# Recognizing a charged surface on an IS110 family transposase

A surface rich in lysine and glutamate poses a chemical problem. Its charged groups are comfortable in water, and a binder that covers them must replace that water with suitable partners. This site also offered exposed backbone and some hydrocarbon, spread across helix, strand and loop.

The target was an IS110 family transposase from Bacillales, possibly a single domain of it: MSKMLVGIDVSLRSHHVQCMDEAGRSLASFSVSNDQNGADTLIKRMLETSEKVNSHILQIGMEATSNLGWHLAHYLKDQLQGYEPKLKAQIYVLNARKVARFPNFNSYTTKKDA

The starting binder was an antibody Fv: VH: DVQLQESGPSLVKPSQTLSLTCSVTGDSVSKGRWSWIRKFPGNRLEYMGYVSNFGIKRYNPSLKSRISITRDTSKNQYYLDLNSVTTEDTATYYCANGDLSYWGQGTLVTVSA VL: DIVLTQSPATLSVTPGNSVSLSCRASQSVDWLLHWYQQKSHESPRLLIKFISNLESGIPSRFSGSGSGTDFTLSINSVETEDFGMYFCQQDIVRLYTFGGGTKLEIK

Co-folded model of the target and the binder:
Amino acid sequence: MSKMLVGIDVSLRSHHVQCMDEAGRSLASFSVSNDQNGADTLIKRMLETSEKVNSHILQIGMEATSNLGWHLAHYLKDQLQGYEPKLKAQIYVLNARKVARFPNFNSYTTKKDA
Amino acid sequence: DVQLQESGPSLVKPSQTLSLTCSVTGDSVSKGRWSWIRKFPGNRLEYMGYVSNFGIKRYNPSLKSRISITRDTSKNQYYLDLNSVTTEDTATYYCANGDLSYWGQGTLVTVSA
Amino acid sequence: DIVLTQSPATLSVTPGNSVSLSCRASQSVDWLLHWYQQKSHESPRLLIKFISNLESGIPSRFSGSGSGTDFTLSINSVETEDFGMYFCQQDIVRLYTFGGGTKLEIK
């Protein structure tokens, strides 16, 4: 498959992560700590899952309701840029109130998916 | 700079197992993917498969039951085992890194009675 | 399986002339198409990644173009060192496939 979707439910202690295909079927589900080691593990698990399913586009979504989401998004952007042009990472930081208003996502990551 | 070097026998009898070693310098086999490729007489290239840092192994379906690719991170080497060879397995065998940007010099293996 | 069909199988050219080599994929490979050169008694050498990105040390007379399923390697003003085999390779799946190759030979 060309595209893998990644939903991240951001919280103070840990993040719950779900990797999905475009139909919303689960490819991987895991939790990581809310620190740099956790963010590095998240990257490794996304890259591993991407290899397993032969994807080269990652669409990564998380909520913007706290600074935790923005810090994680910036870290992921910085780290994943090193894998271009082979791997395209598209990172979306979404307002929780607007999450239901973006129906043009083929697959959509929210707290309900975690 | 990354360098790869194939080693192993140049002559193998039919039905035996072909075993090759790739020695890697300038990079670690514990990172990334590591590949085996062969070139048949007549200049056809065949990607045989790889092993990755995630422990993922993928093999060409034409070889699926006969091929094994393994690694030894302590020696910084990875290996090809091809079982039950026939004369159709006569080829030049190459090891290469994951994006095929670095290749070994190749080793000709002849399968002959 | 993704099949890459290269044409022509053999291309005879006088040095100084320009040539184009074709690679057609049985399904889209997006931008994940690479080109290799293999001279007699040498290992394959990566020339171009991602359709058109020349590898370091590759002469500017080499160029690549195309998209999706149809790709072209062009050599402007062929030099005697350019004779040999040329292969395309898809990278959209981790089990790579190569084209059947084009032999570039002196006319």

All structures and effects on binding described here were computed by prediction, and none was measured. The prefixes H: and L: mark the binder's heavy and light chains, and unprefixed residues belong to the target. Numbering is sequential along each chain.

At the outset, the heavy chain's CDR-H2 loop faced the target helix around Glu51, while the light chain lay against His56, Pro85 and Lys86. Each step was made on the best design so far and compared with it.

## Step 1: H:Ser52 to Lys

H:Ser52, in CDR-H2, formed a hydrogen bond with Glu51. With lysine there, the design scored far below the starting antibody, and no reliable pose emerged. Although lysine complements glutamate in charge, its long side chain probably could not fit where a short hydroxyl had served.

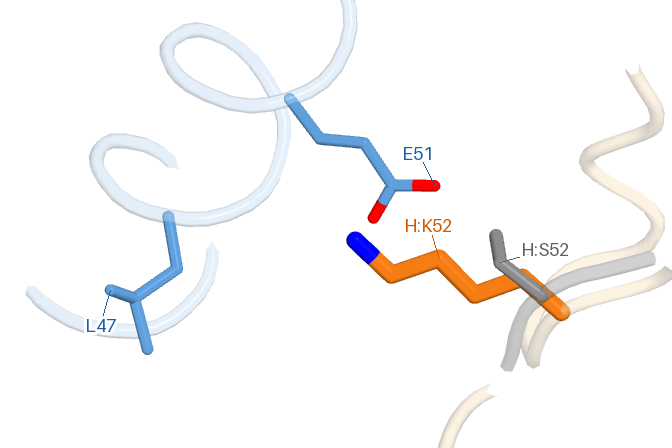
H:Ser52 to Lys is overlaid on the earlier pose, with the old side chain in gray, the new one in orange, and target residues Leu47 and Glu51 in blue. These views use one predicted model apiece and draw its polar contacts as dashes; the text follows the consensus of the predictions, so the two can differ.

## Step 2: H:Tyr50 to Glu and L:Phe50 to Ile

H:Tyr50, in CDR-H2, hydrogen-bonded to Glu51, and L:Phe50, in CDR-L2, rested against Pro85 and Lys86. The pair of mutations was predicted to destabilize the complex severely, leaving the binder's placement uncertain. Glutamate may have repelled Glu51, and isoleucine lacked a flat face to lay against proline, but the two effects could not be separated.

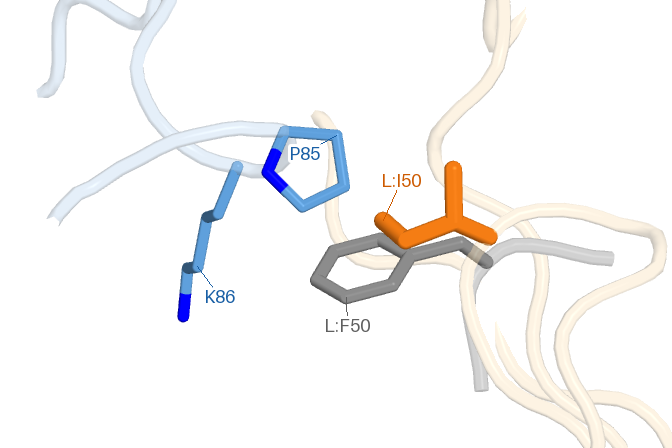
L:Phe50 to Ile is shown with target residues Pro85 and Lys86.

## Step 3: L:Asn53 to Thr and L:Tyr96 to Ser

Neither L:Asn53, in CDR-L2, nor L:Tyr96, in CDR-L3, touched the target consistently. The modelled interface improved, and both mutations were carried forward.

The new residues also stayed clear of the target, but contacts shifted elsewhere. L:Asp91 lost its packing and backbone hydrogen bond with Lys86, L:Val93 eased away from Asn54, and H:Arg33 came near the like charge of Lys86. These shifts did not explain the gain, and neither mutation could be credited alone.

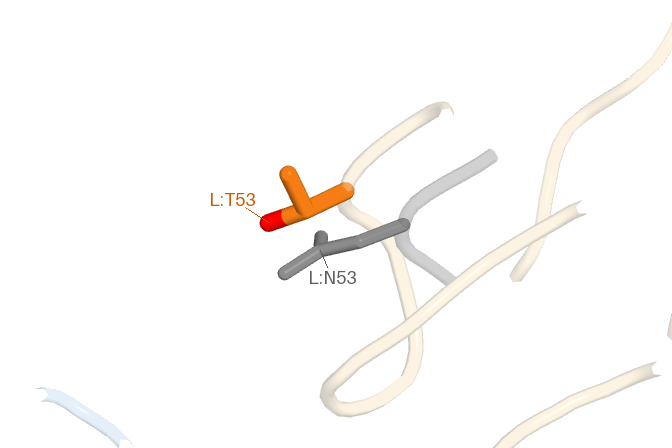
L:Asn53 to Thr is shown, with no target residue near enough to draw.

## Step 4: H:Asn53 to Gln

H:Asn53 sat between contacting residues of CDR-H2 but had no lasting contact of its own. Glutamine came out ahead in the prediction and was kept. The longer amide found no target partner either, so the contacts left the benefit unexplained.

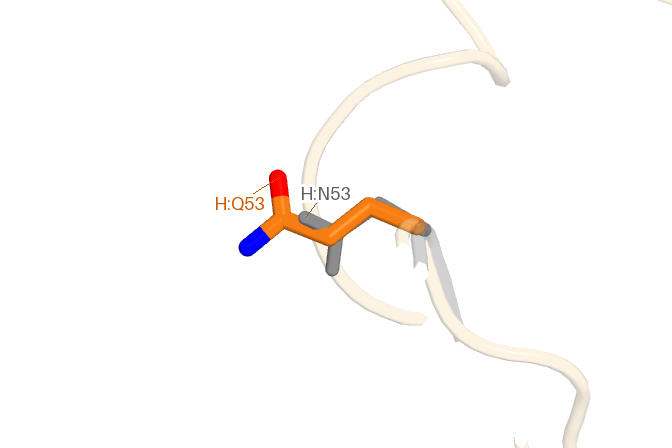
H:Asn53 to Gln is shown, with no target residue within drawing range.

## Step 5: L:Ile92 to Tyr and L:Ser96 to Phe

In CDR-L3, L:Ile92 packed against His56, while L:Ser96 stood apart from the target. With both mutations, the modelled interface deteriorated. Tyrosine still met His56, and phenylalanine only grazed Lys86. The rings may have crowded the loop while adding little contact, though either could have been responsible.

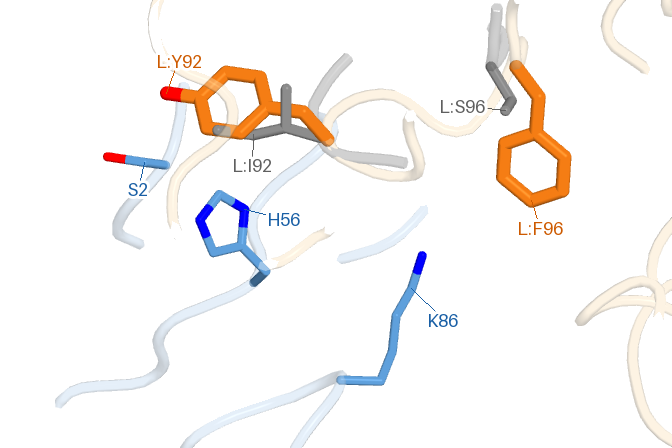
L:Ile92 to Tyr and L:Ser96 to Phe are shown with target residues Ser2, His56 and Lys86.

## Step 6: H:Ser52 to Gly and H:Ile56 to Val

H:Ser52 offered its hydroxyl to Glu51, and H:Ile56, also in CDR-H2, lay against Glu51 and Lys52. This variant came out far behind in the prediction. Valine preserved the packing, whereas glycine made no steady contact. Loss of the serine hydrogen bond was a plausible cause, consistent with step 1, although a more flexible loop or the smaller valine could have contributed.

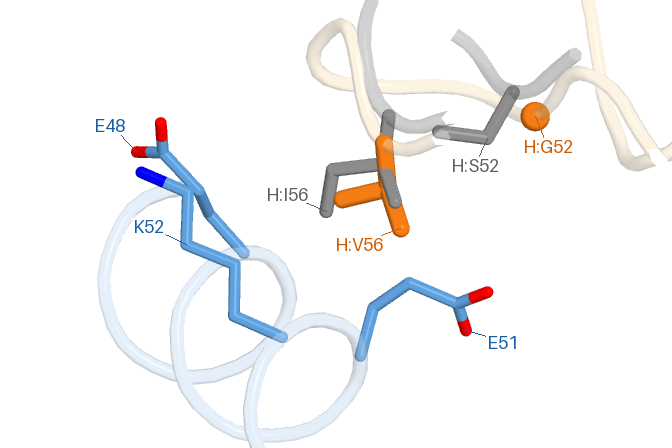
H:Ser52 to Gly and H:Ile56 to Val are shown with target residues Glu48, Glu51 and Lys52.

## Step 7: L:Val93 to Tyr

L:Val93, in CDR-L3, only brushed Asn54. The tyrosine variant scored about level with the best design so far and was not adopted. Its contact with Asn54 was just as faint, suggesting that the ring had room but nothing useful to reach.

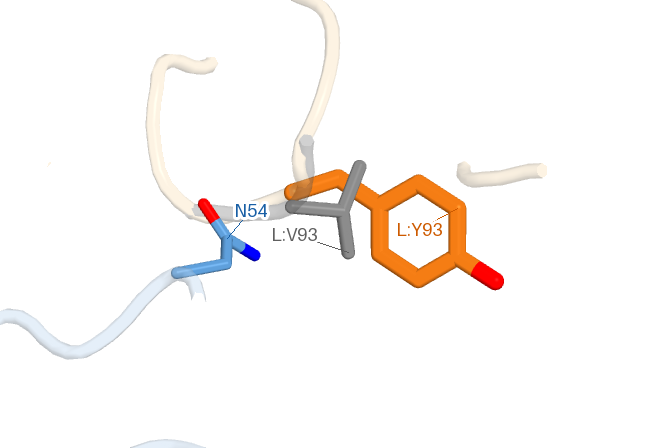
L:Val93 to Tyr is shown with target residue Asn54.

## Step 8: L:Asp30 to Ser

L:Asp30, in CDR-L1, hydrogen-bonded to His56. Serine at this position was predicted to destabilize the complex. The binder took a different pose, in which the serine bonded to Glu51 instead. The aspartate may have helped orient the light chain, but with the whole binder displaced, no single bond could be blamed.

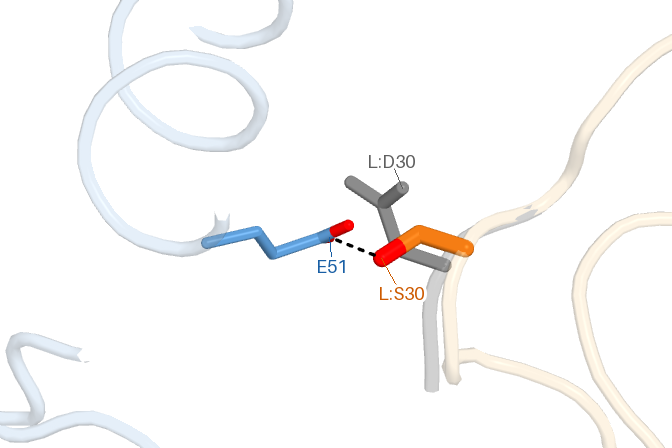
L:Asp30 to Ser is shown with target residue Glu51, the old binder overlaid on the new pose.

## Step 9: H:Gly32 to Asn

H:Gly32, in CDR-H1, had no persistent contact with the target. The asparagine variant scored below the best design so far. It gained no contact, and the cause was unclear, though glycine may have permitted a loop shape less favorable for other residues.

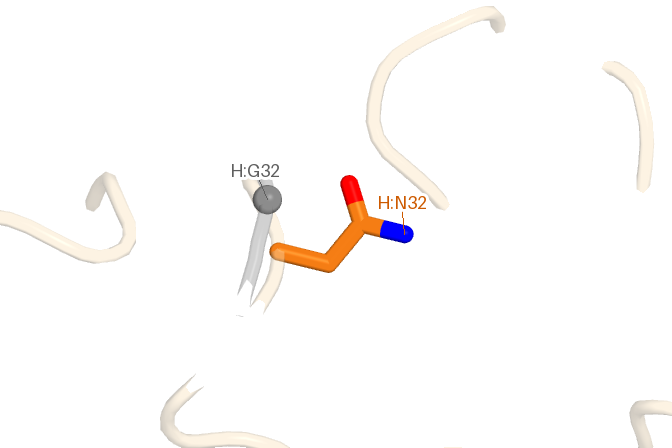
H:Gly32 to Asn is shown, with no target residue close enough to appear.

## Step 10: L:Arg94 to Asp

By this stage, L:Arg94 in CDR-L3 touched Asn54 only lightly. On reversal of its charge, the modelled interface deteriorated sharply. The pose changed, with the aspartate forming a salt bridge to Arg45 but lying close to Glu48. A negative charge probably suited the original position near the acidic helix poorly, and the new ion pair did not compensate.

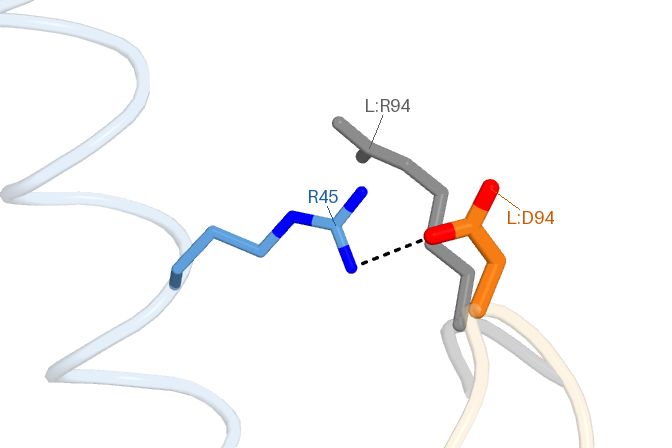
L:Arg94 to Asp is shown with target residue Arg45, the old binder superimposed on the new pose.

## Step 11: H:Phe54 to Leu

H:Phe54, in CDR-H2, lay across Lys44, Leu47 and Glu48 on the target helix. Leucine fell far behind in the prediction, and no dependable pose was found. Hydrophobicity alone was apparently insufficient: a broad ring could probably cover Leu47 and the hydrocarbon stems of its charged neighbors better than a branched chain.

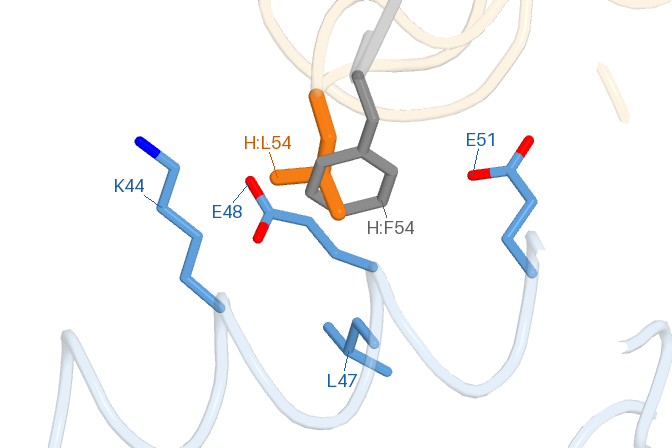
H:Phe54 to Leu is shown with target residues Lys44, Leu47, Glu48 and Glu51.

## Step 12: L:Val93 to Ala

L:Val93 still had only its glancing contact with Asn54. The alanine variant scored above the best design so far and took its place.

Alanine likewise just grazed Asn54, but the backbone of L:Ile92 gained a hydrogen bond to His56. L:Asp30 and L:Trp31 now packed against Met1, while L:Asp30 gave up its own bond to His56. Removing valine's branch may have let the loop settle differently. Since tyrosine had been tolerated here, simple crowding was an unlikely explanation.

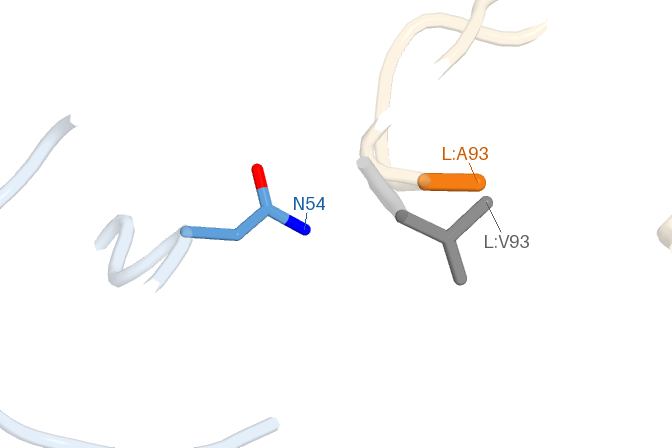
L:Val93 to Ala is shown with target residue Asn54.

## Step 13: H:Arg33 to Asn

H:Arg33, in CDR-H1, packed against Glu51 and formed a salt bridge with it, while lying near the positive Lys86. Asparagine was predicted to destabilize the complex greatly. The short, neutral amide scarcely reached Glu51, suggesting that arginine's hold on the glutamate outweighed any repulsion from Lys86.

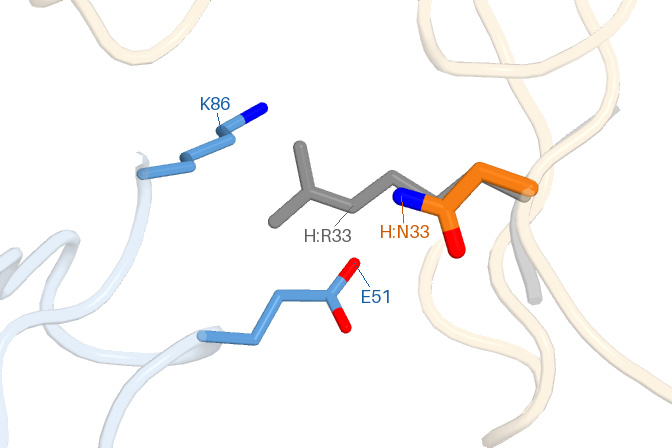
H:Arg33 to Asn is shown with target residues Glu51 and Lys86.

## Step 14: H:Arg33 to Phe

The same arginine, with its packing and salt bridge to Glu51, was next replaced by an aromatic residue. The design scored far below the best design so far. Phenylalanine kept the packing but could not pair with the charge, and L:Asp30 and L:Trp31 lost touch with Met1. Together with step 13, this pointed to the salt bridge as arginine's likely key contribution.

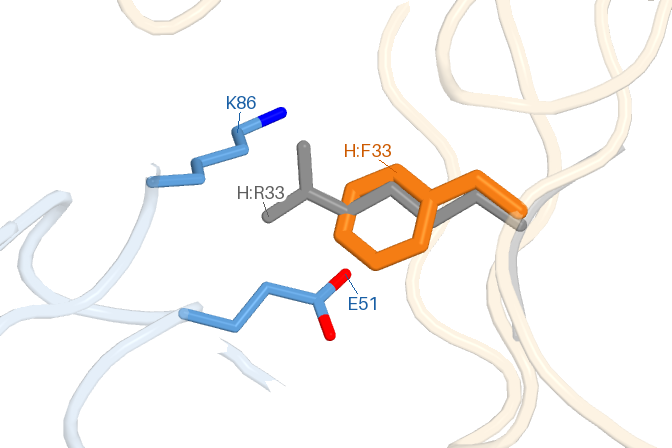
H:Arg33 to Phe is shown with target residues Glu51 and Lys86.

## Step 15: L:Ile92 to Val

L:Ile92 now packed against Met1 and hydrogen-bonded through its backbone to Asn54 and His56. With valine, the modelled interface was essentially unchanged, and isoleucine stayed. The Met1 contact disappeared but the hydrogen bonds survived, suggesting that the backbone did most of the work.

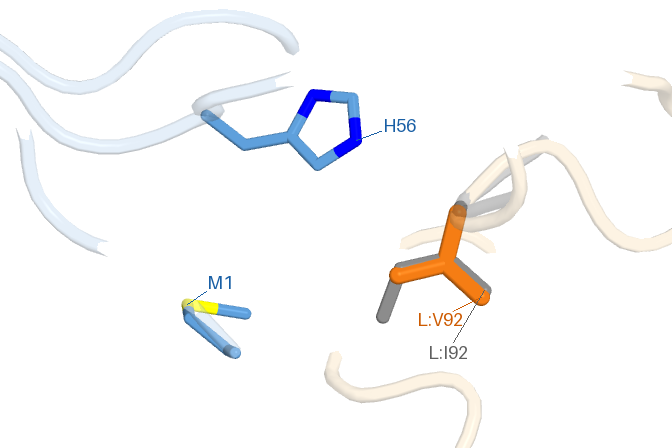
L:Ile92 to Val is shown with target residues Met1 and His56.

## The resulting design

The best design overall came from step 12 and carried H:Asn53 to Gln, L:Asn53 to Thr, L:Val93 to Ala and L:Tyr96 to Ser. It came out far ahead of the starting antibody in the prediction, with a confidently modelled interface.

Its sequence was: VH: DVQLQESGPSLVKPSQTLSLTCSVTGDSVSKGRWSWIRKFPGNRLEYMGYVSQFGIKRYNPSLKSRISITRDTSKNQYYLDLNSVTTEDTATYYCANGDLSYWGQGTLVTVSA VL: DIVLTQSPATLSVTPGNSVSLSCRASQSVDWLLHWYQQKSHESPRLLIKFISTLESGIPSRFSGSGSGTDFTLSINSVETEDFGMYFCQQDIARLSTFGGGTKLEIK

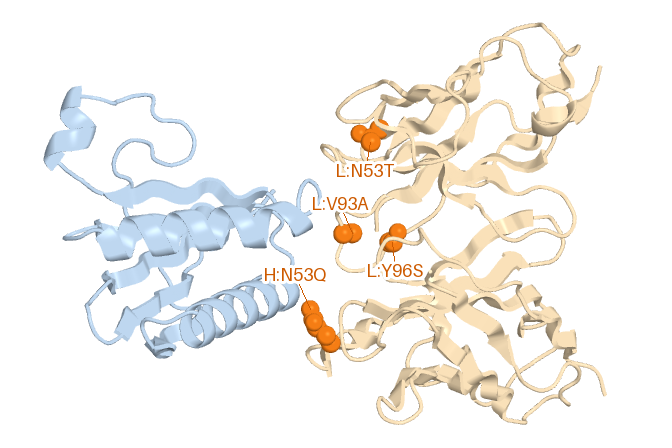
The whole final complex is shown with the target in pale blue, the binder in pale orange, and side chains that differ from the start as orange spheres.

## What this target wants from a binder

The predictions favored surrounding Glu51 with complementary partners: a long cation at H:Arg33 and hydroxyls at H:Tyr50 and H:Ser52. Along the same helix, they favored an aromatic ring at H:Phe54 over Leu47 and Glu48. H:Ile56 supplied aliphatic packing, and H:Arg58 bonded to the target backbone.

On the light chain, the favored design placed L:Trp31, L:Leu32 and L:Phe50 across the patch around His56, Pro85 and Lys86, and paired L:Asp91 with Lys86. Of these binder residues, only L:Phe50 was varied, and never alone. The predictions also preferred aspartate to serine at L:30 and arginine to aspartate at L:94, while either isoleucine or valine served at L:92.

The changes to avoid were those that stripped Glu51 of its partners, removed the ring at H:54, replaced H:Gly32 with asparagine, or put rings at L:92 and L:96 together. Every predicted gain came from residues with little or no direct contact, so the predictions favored preserving the central contacts and making modest changes around them.